Engineer: The surface this binder covers on human interleukin-3 is mostly helical, with hydrophobic side chains among charged and polar ones, and it runs out into the C-terminal tail.

Target sequence: SYVNCSNMIDEIITHLKQPPLPLLDFNNLNGEDQDILMENNLRRPNLEAFNRAVKSLQNASAIESILKNLLPCLPLATAAPTRHPIHIKDGDWNEFRRKLTFYLKTLENAQAQQTTLSLAIF

Starting binder, an 83-residue minibinder: SELEKEIEKLKAKYAKETKEDMKAAKEYKKEIKKLKKEKNPDKDKINNLRQKVVFGPMPAPEKKKLLKKIYELKEELEELKAQ

Here is the predicted structure of the unmutated complex.
């Protein structure tokens, strides 16, 4: 459900802020990575990439357990992916959390837009 | 019917509060596509628009709570219909 998915996203983001950064710096994401993380048809391949990457991180078991349950929260793909999913360097916590935070925020936006369509029809 | 009326009231409130943000996000996405097709795309402008698309239309915490309430009531309605 939307509530369950929203709560899981909030919980993951809470863990991604440890240790605190003064600001999440999305200017360190190049434009190609931003496009990949926003792409609807890459939502599932990107989630699989995050699930693989989380296994190489220390102290990330809480994130790993929630991340495994996010698959039903993804919007349906409309076409097969035509480009590579996101790349995440093994063991790089800051790269992982920067990319995952951006991905989750784009997912929240997709859910909000889908809710607006449902309100018009509903 | 009382639950349905409350859902419709909250949906109307949410739609009103988010209308301009969603319209702006669509315009930002359109501008990004236009800029990417230029011979020398302005990367800084594209990045600023992307950040507005990703972070700008997000509901404030109050709007997020409103969405959660709408879905909670919708689930309650579906349970009542299944009785």
């Amino acid at each position: 459900s939307y509530v369950n998915c929203s709560n899981m996203i909030d919980e993951i983001i809470t863990h991604l802020k440890q240790p605190p950064l003064p600001l999440l710096d999305f200017n360190n994401l190049n434009g190609e990575d931003q496009d990949i993380l926003m792409e609807n048809n890459l939502r599932r391949p990107n989630l699989e990439a995050f699930n693989r990457a989380v296994k190489s991180l220390q102290n990330a078991s809480a994130i790993e357990s929630i991340l495994k349950n996010l698959l039903p929260c993804l919007p349906l793909a409309t076409a097969a992916p035509t480009r590579h999913p996101i790349h995440i360097k093994d063991g790089d916590w800051n790269e992982f959390r920067r990319k995952l935070t951006f991905y989750l925020k784009t997912l929240e936006n997709a859910q909000a837009q889908q809710t607006t369509l449902s309100l018009a029809i509903f | 019917s009382e639950l349905e009326k409350e859902i419709e009231k909250l949906k109307a409130k949410y739609a009103k509060e988010t209308k301009e943000d969603m319209k702006a996000a669509k315009e930002y996405k359109k501008e990004i596509k236009k800029l990417k097709k230029e011979k020398n795309p302005d990367k800084d402008k594209i990045n600023n628009l992307r950040q507005k698309v990703v972070f700008g239309p997000m509901p404030a915490p109050e709007k997020k709570k409103l969405l959660k309430k709408i879905y909670e009531l919708k689930e309650e309605l579906e349970e009542l219909k299944a009785q």

How do they meet?

Analyst: The binder's second helix lies against the target's Phe26, Met38 and Phe102. Its third helix meets the target's N-terminal helix, and its first and third reach the tail. Every structure and binding outcome here is a prediction, with no experimental measurement behind it.

Engineer: In what direction, if any, would the binder edit Glu75→Ala move predicted binding?

Analyst: No direction; it stays put. Glu75, in the third helix, only grazes the target's Ser1, and alanine makes no lasting contact, so there seems little to lose. The start remains the running best.

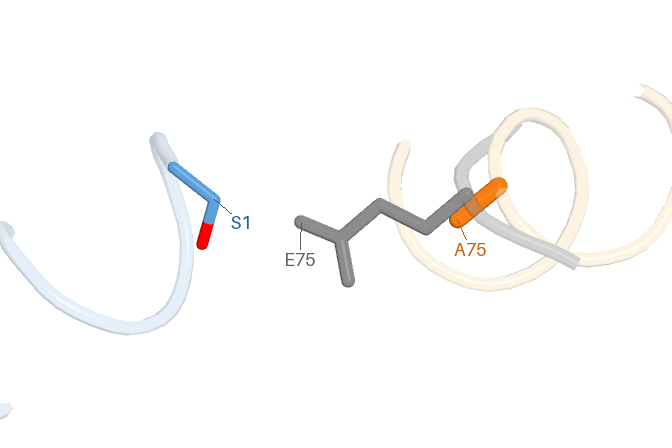
Glu75→Ala beside the target's Ser1, with the old side chain gray, the new one orange and target residues blue. Here and below, any dashes link polar atoms that lie close in one sampled model; the discussion ignores those that don't recur across predictions.

Engineer: Which direction does predicted affinity move with Arg50→His?

Analyst: Downward. From the second helix, Arg50 forms a salt bridge with the target's Asp35, hydrogen-bonds to its Gly31 backbone and rests against its Gln34 and Met38. The histidine design cannot be placed reliably, so its contacts are unknown. A shorter, mostly uncharged side chain probably cannot replace arginine's reach and charge.

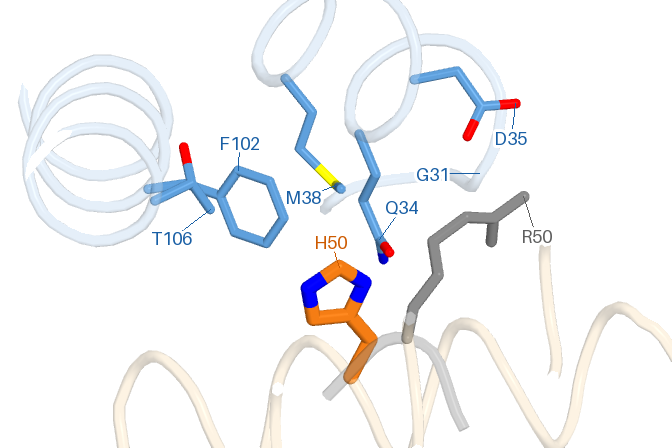
Arg50→His with the target's Gly31, Gln34, Asp35 and Met38.

Engineer: Is Phe55→Ile a predicted gain, loss or neutral for binding?

Analyst: Neutral. Isoleucine at this second-helix position touches the target's Phe26, Phe102 and Lys105, as phenylalanine does, so a branched hydrophobic group appears adequate in this design. Elsewhere, the binder's Gln51 gains contact with the target's Phe26, while the binder's Lys36 loses its salt bridge.

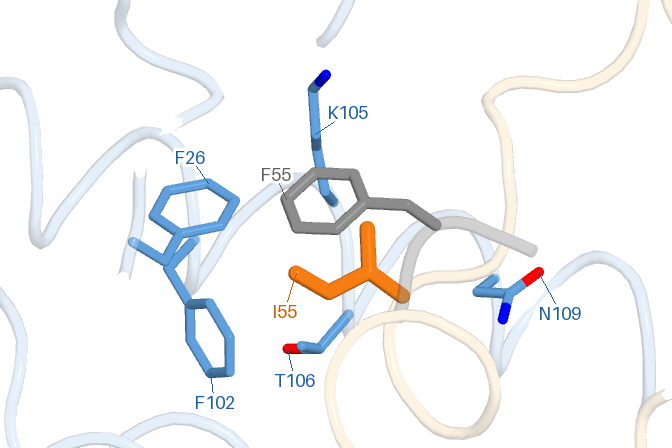
Phe55→Ile with the target's Phe26, Phe102 and Lys105.

Engineer: In what direction, if any, would Phe55→Leu move modelled binding?

Analyst: It stays about level. Leucine keeps the target's Phe26 but loses its Phe102 and Lys105. The contacts do not explain why that costs so little. Phe55 stays.

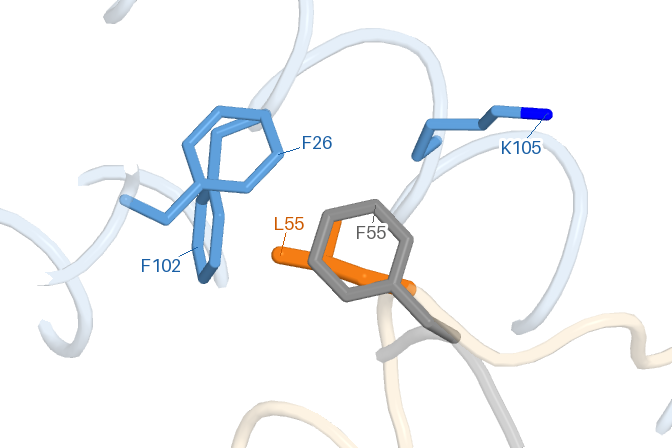
Phe55→Leu with the target's Phe26, Phe102 and Lys105.

Engineer: Which way does computed affinity move with Met22→Glu?

Analyst: Nowhere to speak of. Met22, in the first helix, brushes the target's Gln113 and Thr116, while glutamate has no stable partner. The position seems peripheral in the starting design, which is still the running best.

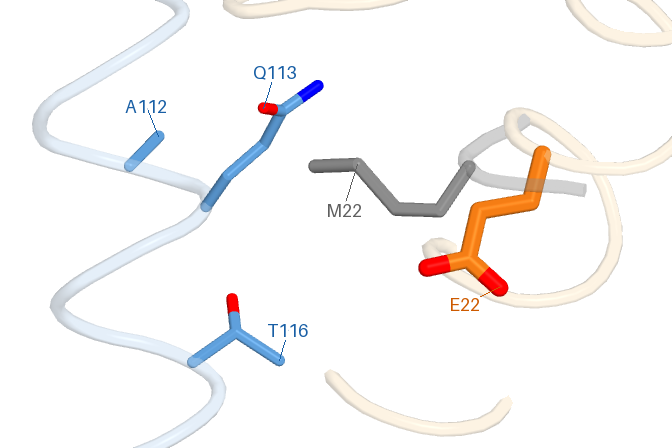
Met22→Glu with the target's Ala112, Gln113 and Thr116.

Engineer: Label Lys63→Phe as gain, loss or neutral for predicted binding.

Analyst: Gain. Neither side chain at this third-helix position holds a contact with the target. However, the binder's Pro59 now meets the target's Glu108 and Asn109, and the binder's Gln51 hydrogen-bonds to the backbone of the target's Phe26. The effect is presumably indirect, perhaps through the binder's own packing. The edit joins the running best.

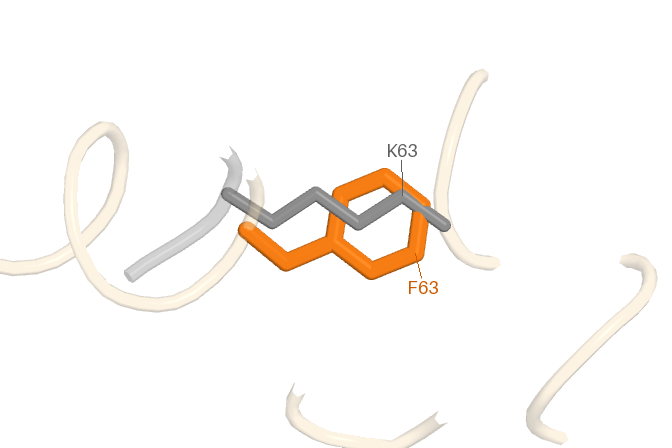
Lys63→Phe, with no target residue close enough to draw.

Engineer: In what direction, if any, would Gly56→Asp move expected binding?

Analyst: Upward. Position 56 is in the loop after the second helix, and neither residue steadily touches the target. Nearby, the binder's Met58 backbone gains a hydrogen bond to the target's Gln113, though other contacts lapse, including the binder's Val54 against the target's Met38. Replacing flexible glycine may help settle the loop. Asp56 is carried forward with Phe63.

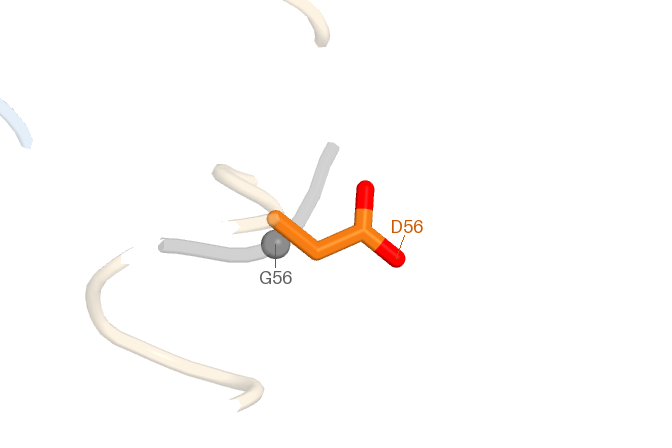
Gly56→Asp, with no target residue near enough to show.

Engineer: Which direction does predicted affinity move with Val54→His?

Analyst: Upward, by a lot. Val54, in the second helix, lies against the target's Phe102, Lys105 and Thr106. Histidine instead meets the target's Met38, keeping the backbone hydrogen bond to its Asn109. New hydrogen bonds link the binder's Arg50 to the target's Gln34, and the binder's Val53 backbone to the target's Gln113. The larger, polar ring may seat this helix better on a mixed surface. The running best now carries His54, Asp56 and Phe63.

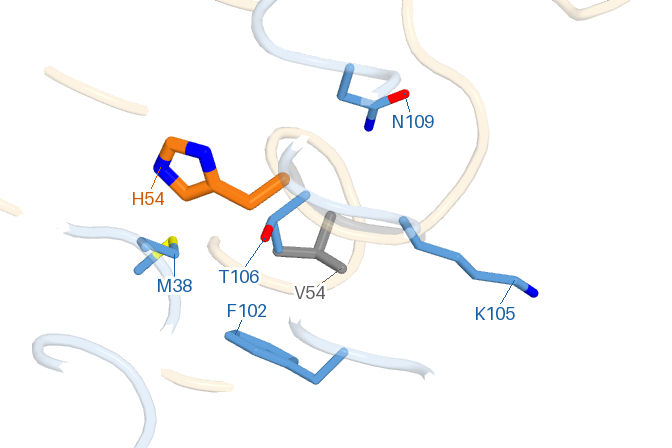
Val54→His with the target's Met38, Phe102, Lys105, Thr106 and Asn109.

Engineer: On that background, is Phe55→Ile a predicted gain, loss or neutral?

Analyst: Loss. Phe55 now spans the target's Phe26, Thr101, Phe102 and Lys105. Isoleucine gives up Thr101 and Lys105, although its backbone gains a hydrogen bond to the target's Asn109. The same edit is neutral in the starting design, which suggests that this arrangement depends more on the broad ring. Phe55 stays.

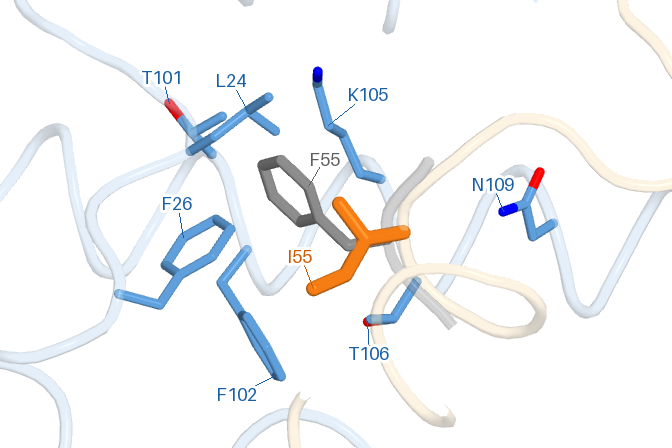
Phe55→Ile with the target's Phe26, Thr101, Phe102, Lys105 and Asn109.

Engineer: In what direction, if any, would Glu72→Met move computed binding?

Analyst: Neither way. Both side chains lean on the target's Val3 from the third helix, so that contact apparently does not depend on charge. The running best is unchanged.

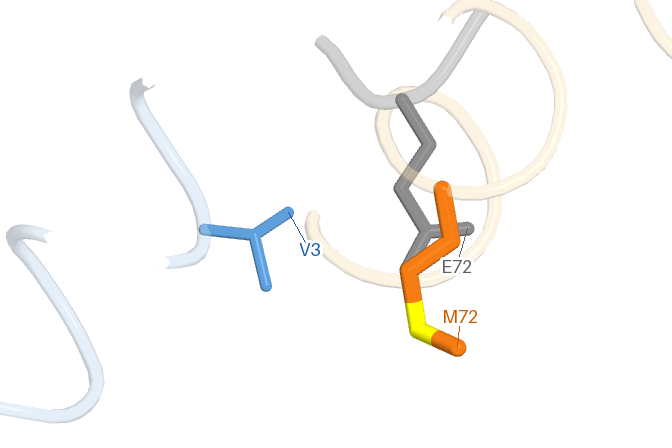
Glu72→Met beside the target's Val3.

Engineer: Which way does modelled affinity move with Pro59→Val?

Analyst: Sharply downward. Pro59, in the loop, sits against the target's Ala112, and valine loses that contact. Hydrogen bonds from the binder's Lys29 and Val53 to the target's Gln113 also go, despite new contacts farther along the tail. Proline's restricted backbone probably holds the loop in a shape that fits.

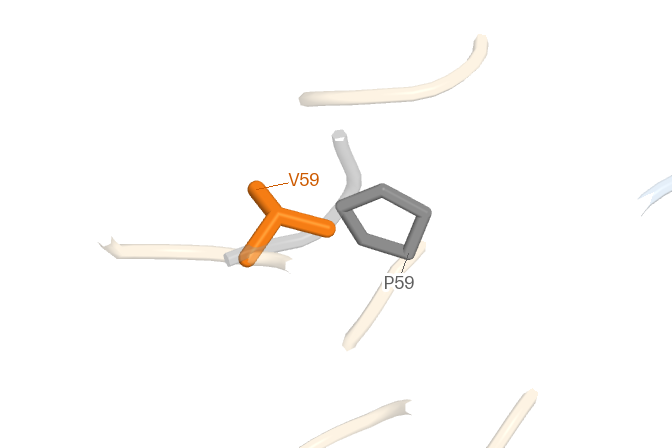
Pro59→Val, with the old binder laid onto the new pose and no target residue close enough to draw.

Engineer: Label Ala25→Lys as gain, loss or neutral for expected binding.

Analyst: A large loss. Either residue, in the first helix, only skims the target's Gln113. The binder's Met58 loses its backbone hydrogen bond to that glutamine, while its Phe55 gains one to the target's Asn109. A long, charged side chain may crowd the area, but the contacts hardly explain the size of the drop.

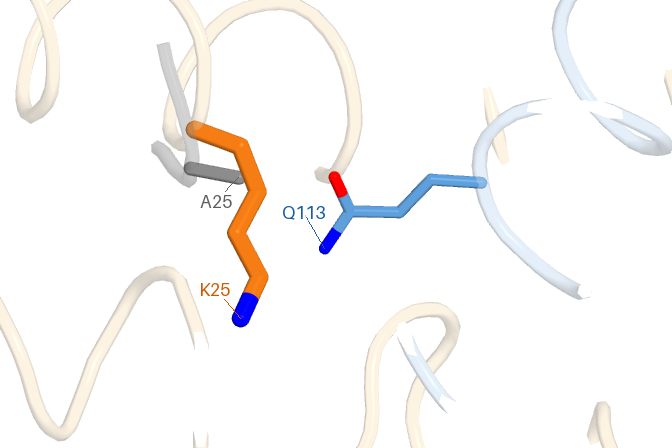
Ala25→Lys beside the target's Gln113.

Engineer: In what direction, if any, would Tyr71→Lys move predicted binding?

Analyst: Far downward. From the third helix, Tyr71 nestles against the target's Tyr2, Leu117 and Leu119 and hydrogen-bonds to its Gln111. Lysine keeps Tyr2 but trades the rest for the target's Thr115. A thin, charged chain likely covers those leucines poorly compared with an aromatic ring.

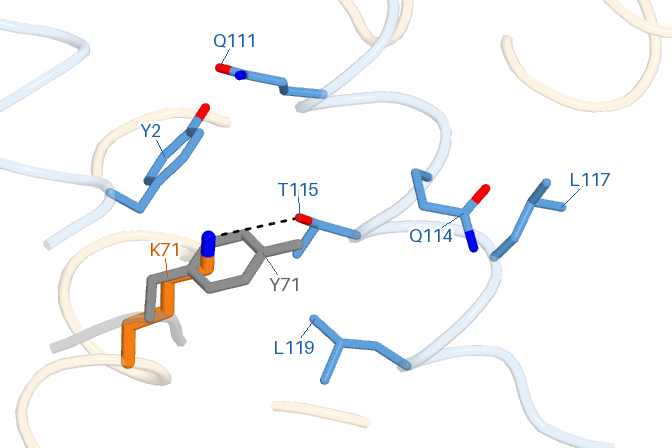
Tyr71→Lys with the target's Tyr2, Gln111, Thr115, Leu117 and Leu119.

Engineer: Which direction does computed affinity move with Met22→Lys?

Analyst: Steeply downward. In the running best, Met22 rests on the target's Gln113, whereas lysine just grazes its Thr116. The binder shifts, losing hydrogen bonds to the target's Gln113 and Asn109. Glutamate is tolerated here in the starting design, so either the position matters more now or lysine in particular fits badly.

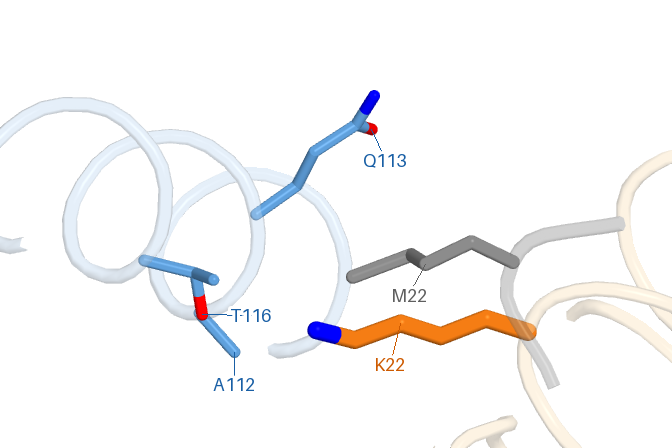
Met22→Lys with the target's Ala112, Gln113 and Thr116.

Engineer: Is Lys64→Pro a gain, loss or neutral for modelled binding?

Analyst: A heavy loss. Lys64 forms salt bridges with the target's Asp10 and Glu108, and proline engages neither. Proline also lacks the backbone amide hydrogen and may distort the third helix, so the cost of losing the charge cannot be separated from a change in shape.

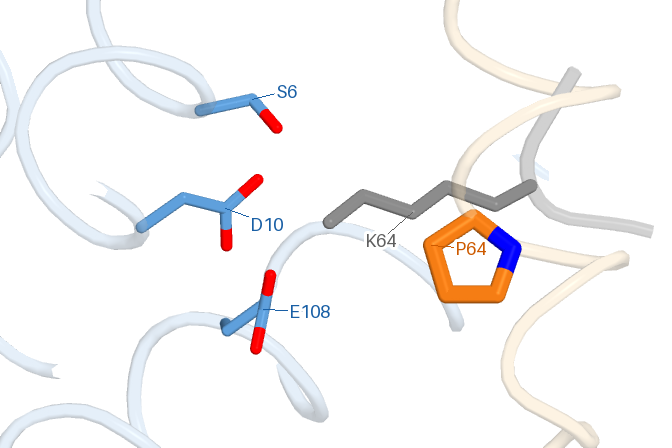
Lys64→Pro with the target's Ser6, Asp10 and Glu108.

Engineer: In what direction, if any, would Tyr14→Phe move expected binding?

Analyst: Strongly downward. Tyr14, in the first helix, hydrogen-bonds to the backbone of the target's Ala112 and touches its Leu117. Phenylalanine meets the target's Thr116 instead. Only the hydroxyl is removed, which suggests that its hydrogen bond anchors the ring.

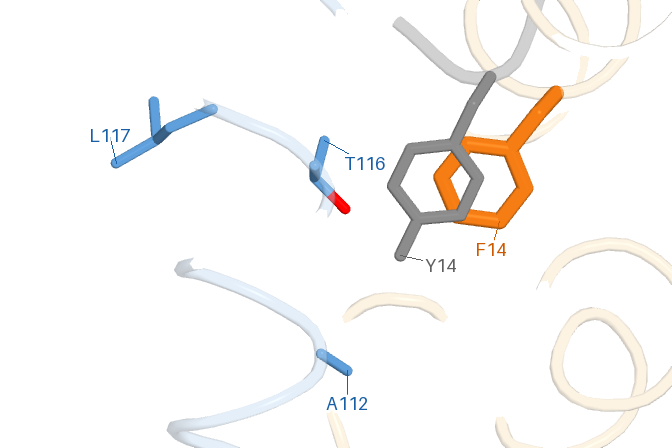
Tyr14→Phe with the target's Ala112, Thr116 and Leu117.

Engineer: Which way does predicted affinity move with Lys36→Arg?

Analyst: Nowhere; it stays put. Both residues form a salt bridge from the first helix to the target's Asp35, so either positive group seems to serve. Lys36 stays.

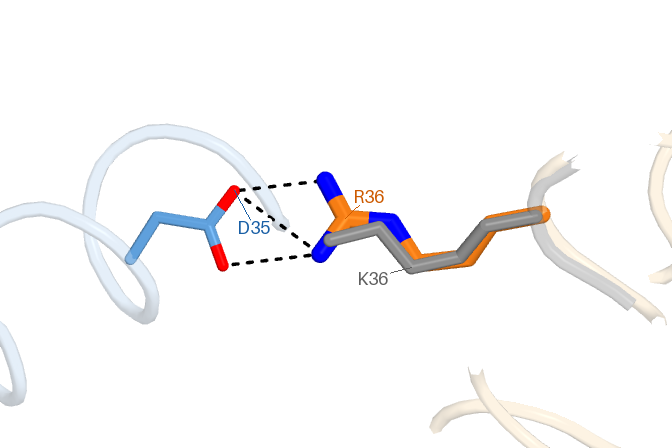
Lys36→Arg beside the target's Asp35.

Engineer: Label Gln51→Pro as gain, loss or neutral for computed binding.

Analyst: A large loss. Gln51 lies against the target's Phe26, and proline does not keep that contact. It probably also disturbs the second helix, which presents the binder's Arg50, His54 and Phe55.

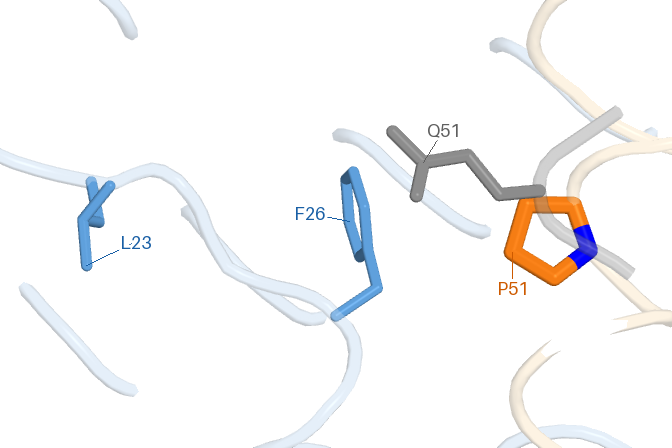
Gln51→Pro with the target's Leu23 and Phe26.

Engineer: Which design is best overall?

Analyst: The one combining Val54→His, Gly56→Asp and Lys63→Phe. It is predicted to bind far better than the start, and its interface is modelled with confidence.

Final sequence: SELEKEIEKLKAKYAKETKEDMKAAKEYKKEIKKLKKEKNPDKDKINNLRQKVHFDPMPAPEFKKLLKKIYELKEELEELKAQ

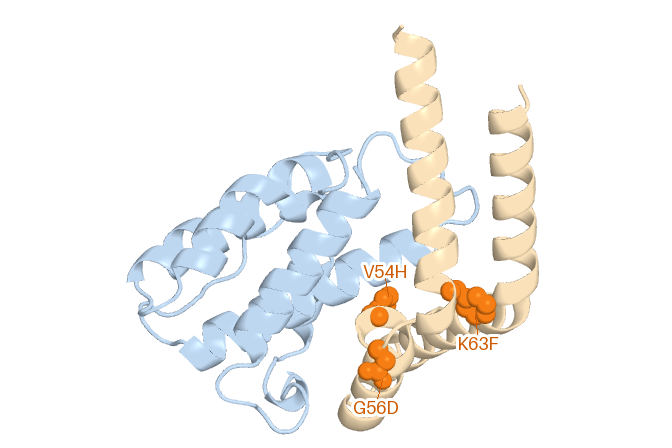
The whole final complex, with the target pale blue, the binder pale orange and the side chains that differ from the start as orange spheres.

Engineer: What does this target want from a binder?

Analyst: Along the binder's second helix, the predictions favor a long, positive Arg50 at the target's Asp35, His54 against the target's Met38, and an aromatic Phe55 over the target's Phe26 and Phe102. In the third helix, they favor a positive Lys64 by the target's Asp10 and Glu108, and the ring of Tyr71 across the target's Tyr2 and tail leucines.

Around the target's Asn109, Ala112 and Gln113, they favor the binder's Tyr14 with its hydroxyl, an uncharged Met22, a small Ala25 and a rigid Pro59. The binder's Asp56 and Phe63 help too, apparently indirectly. Its position 36 accepts lysine or arginine, and position 72 glutamate or methionine.

The predictions disfavor proline at binder positions 51 and 64, and lysine at 22, 25 and 71. They also warn against assuming that a tolerated edit stays tolerated: isoleucine at 55 matches phenylalanine in the starting design but falls behind once the other edits are in place.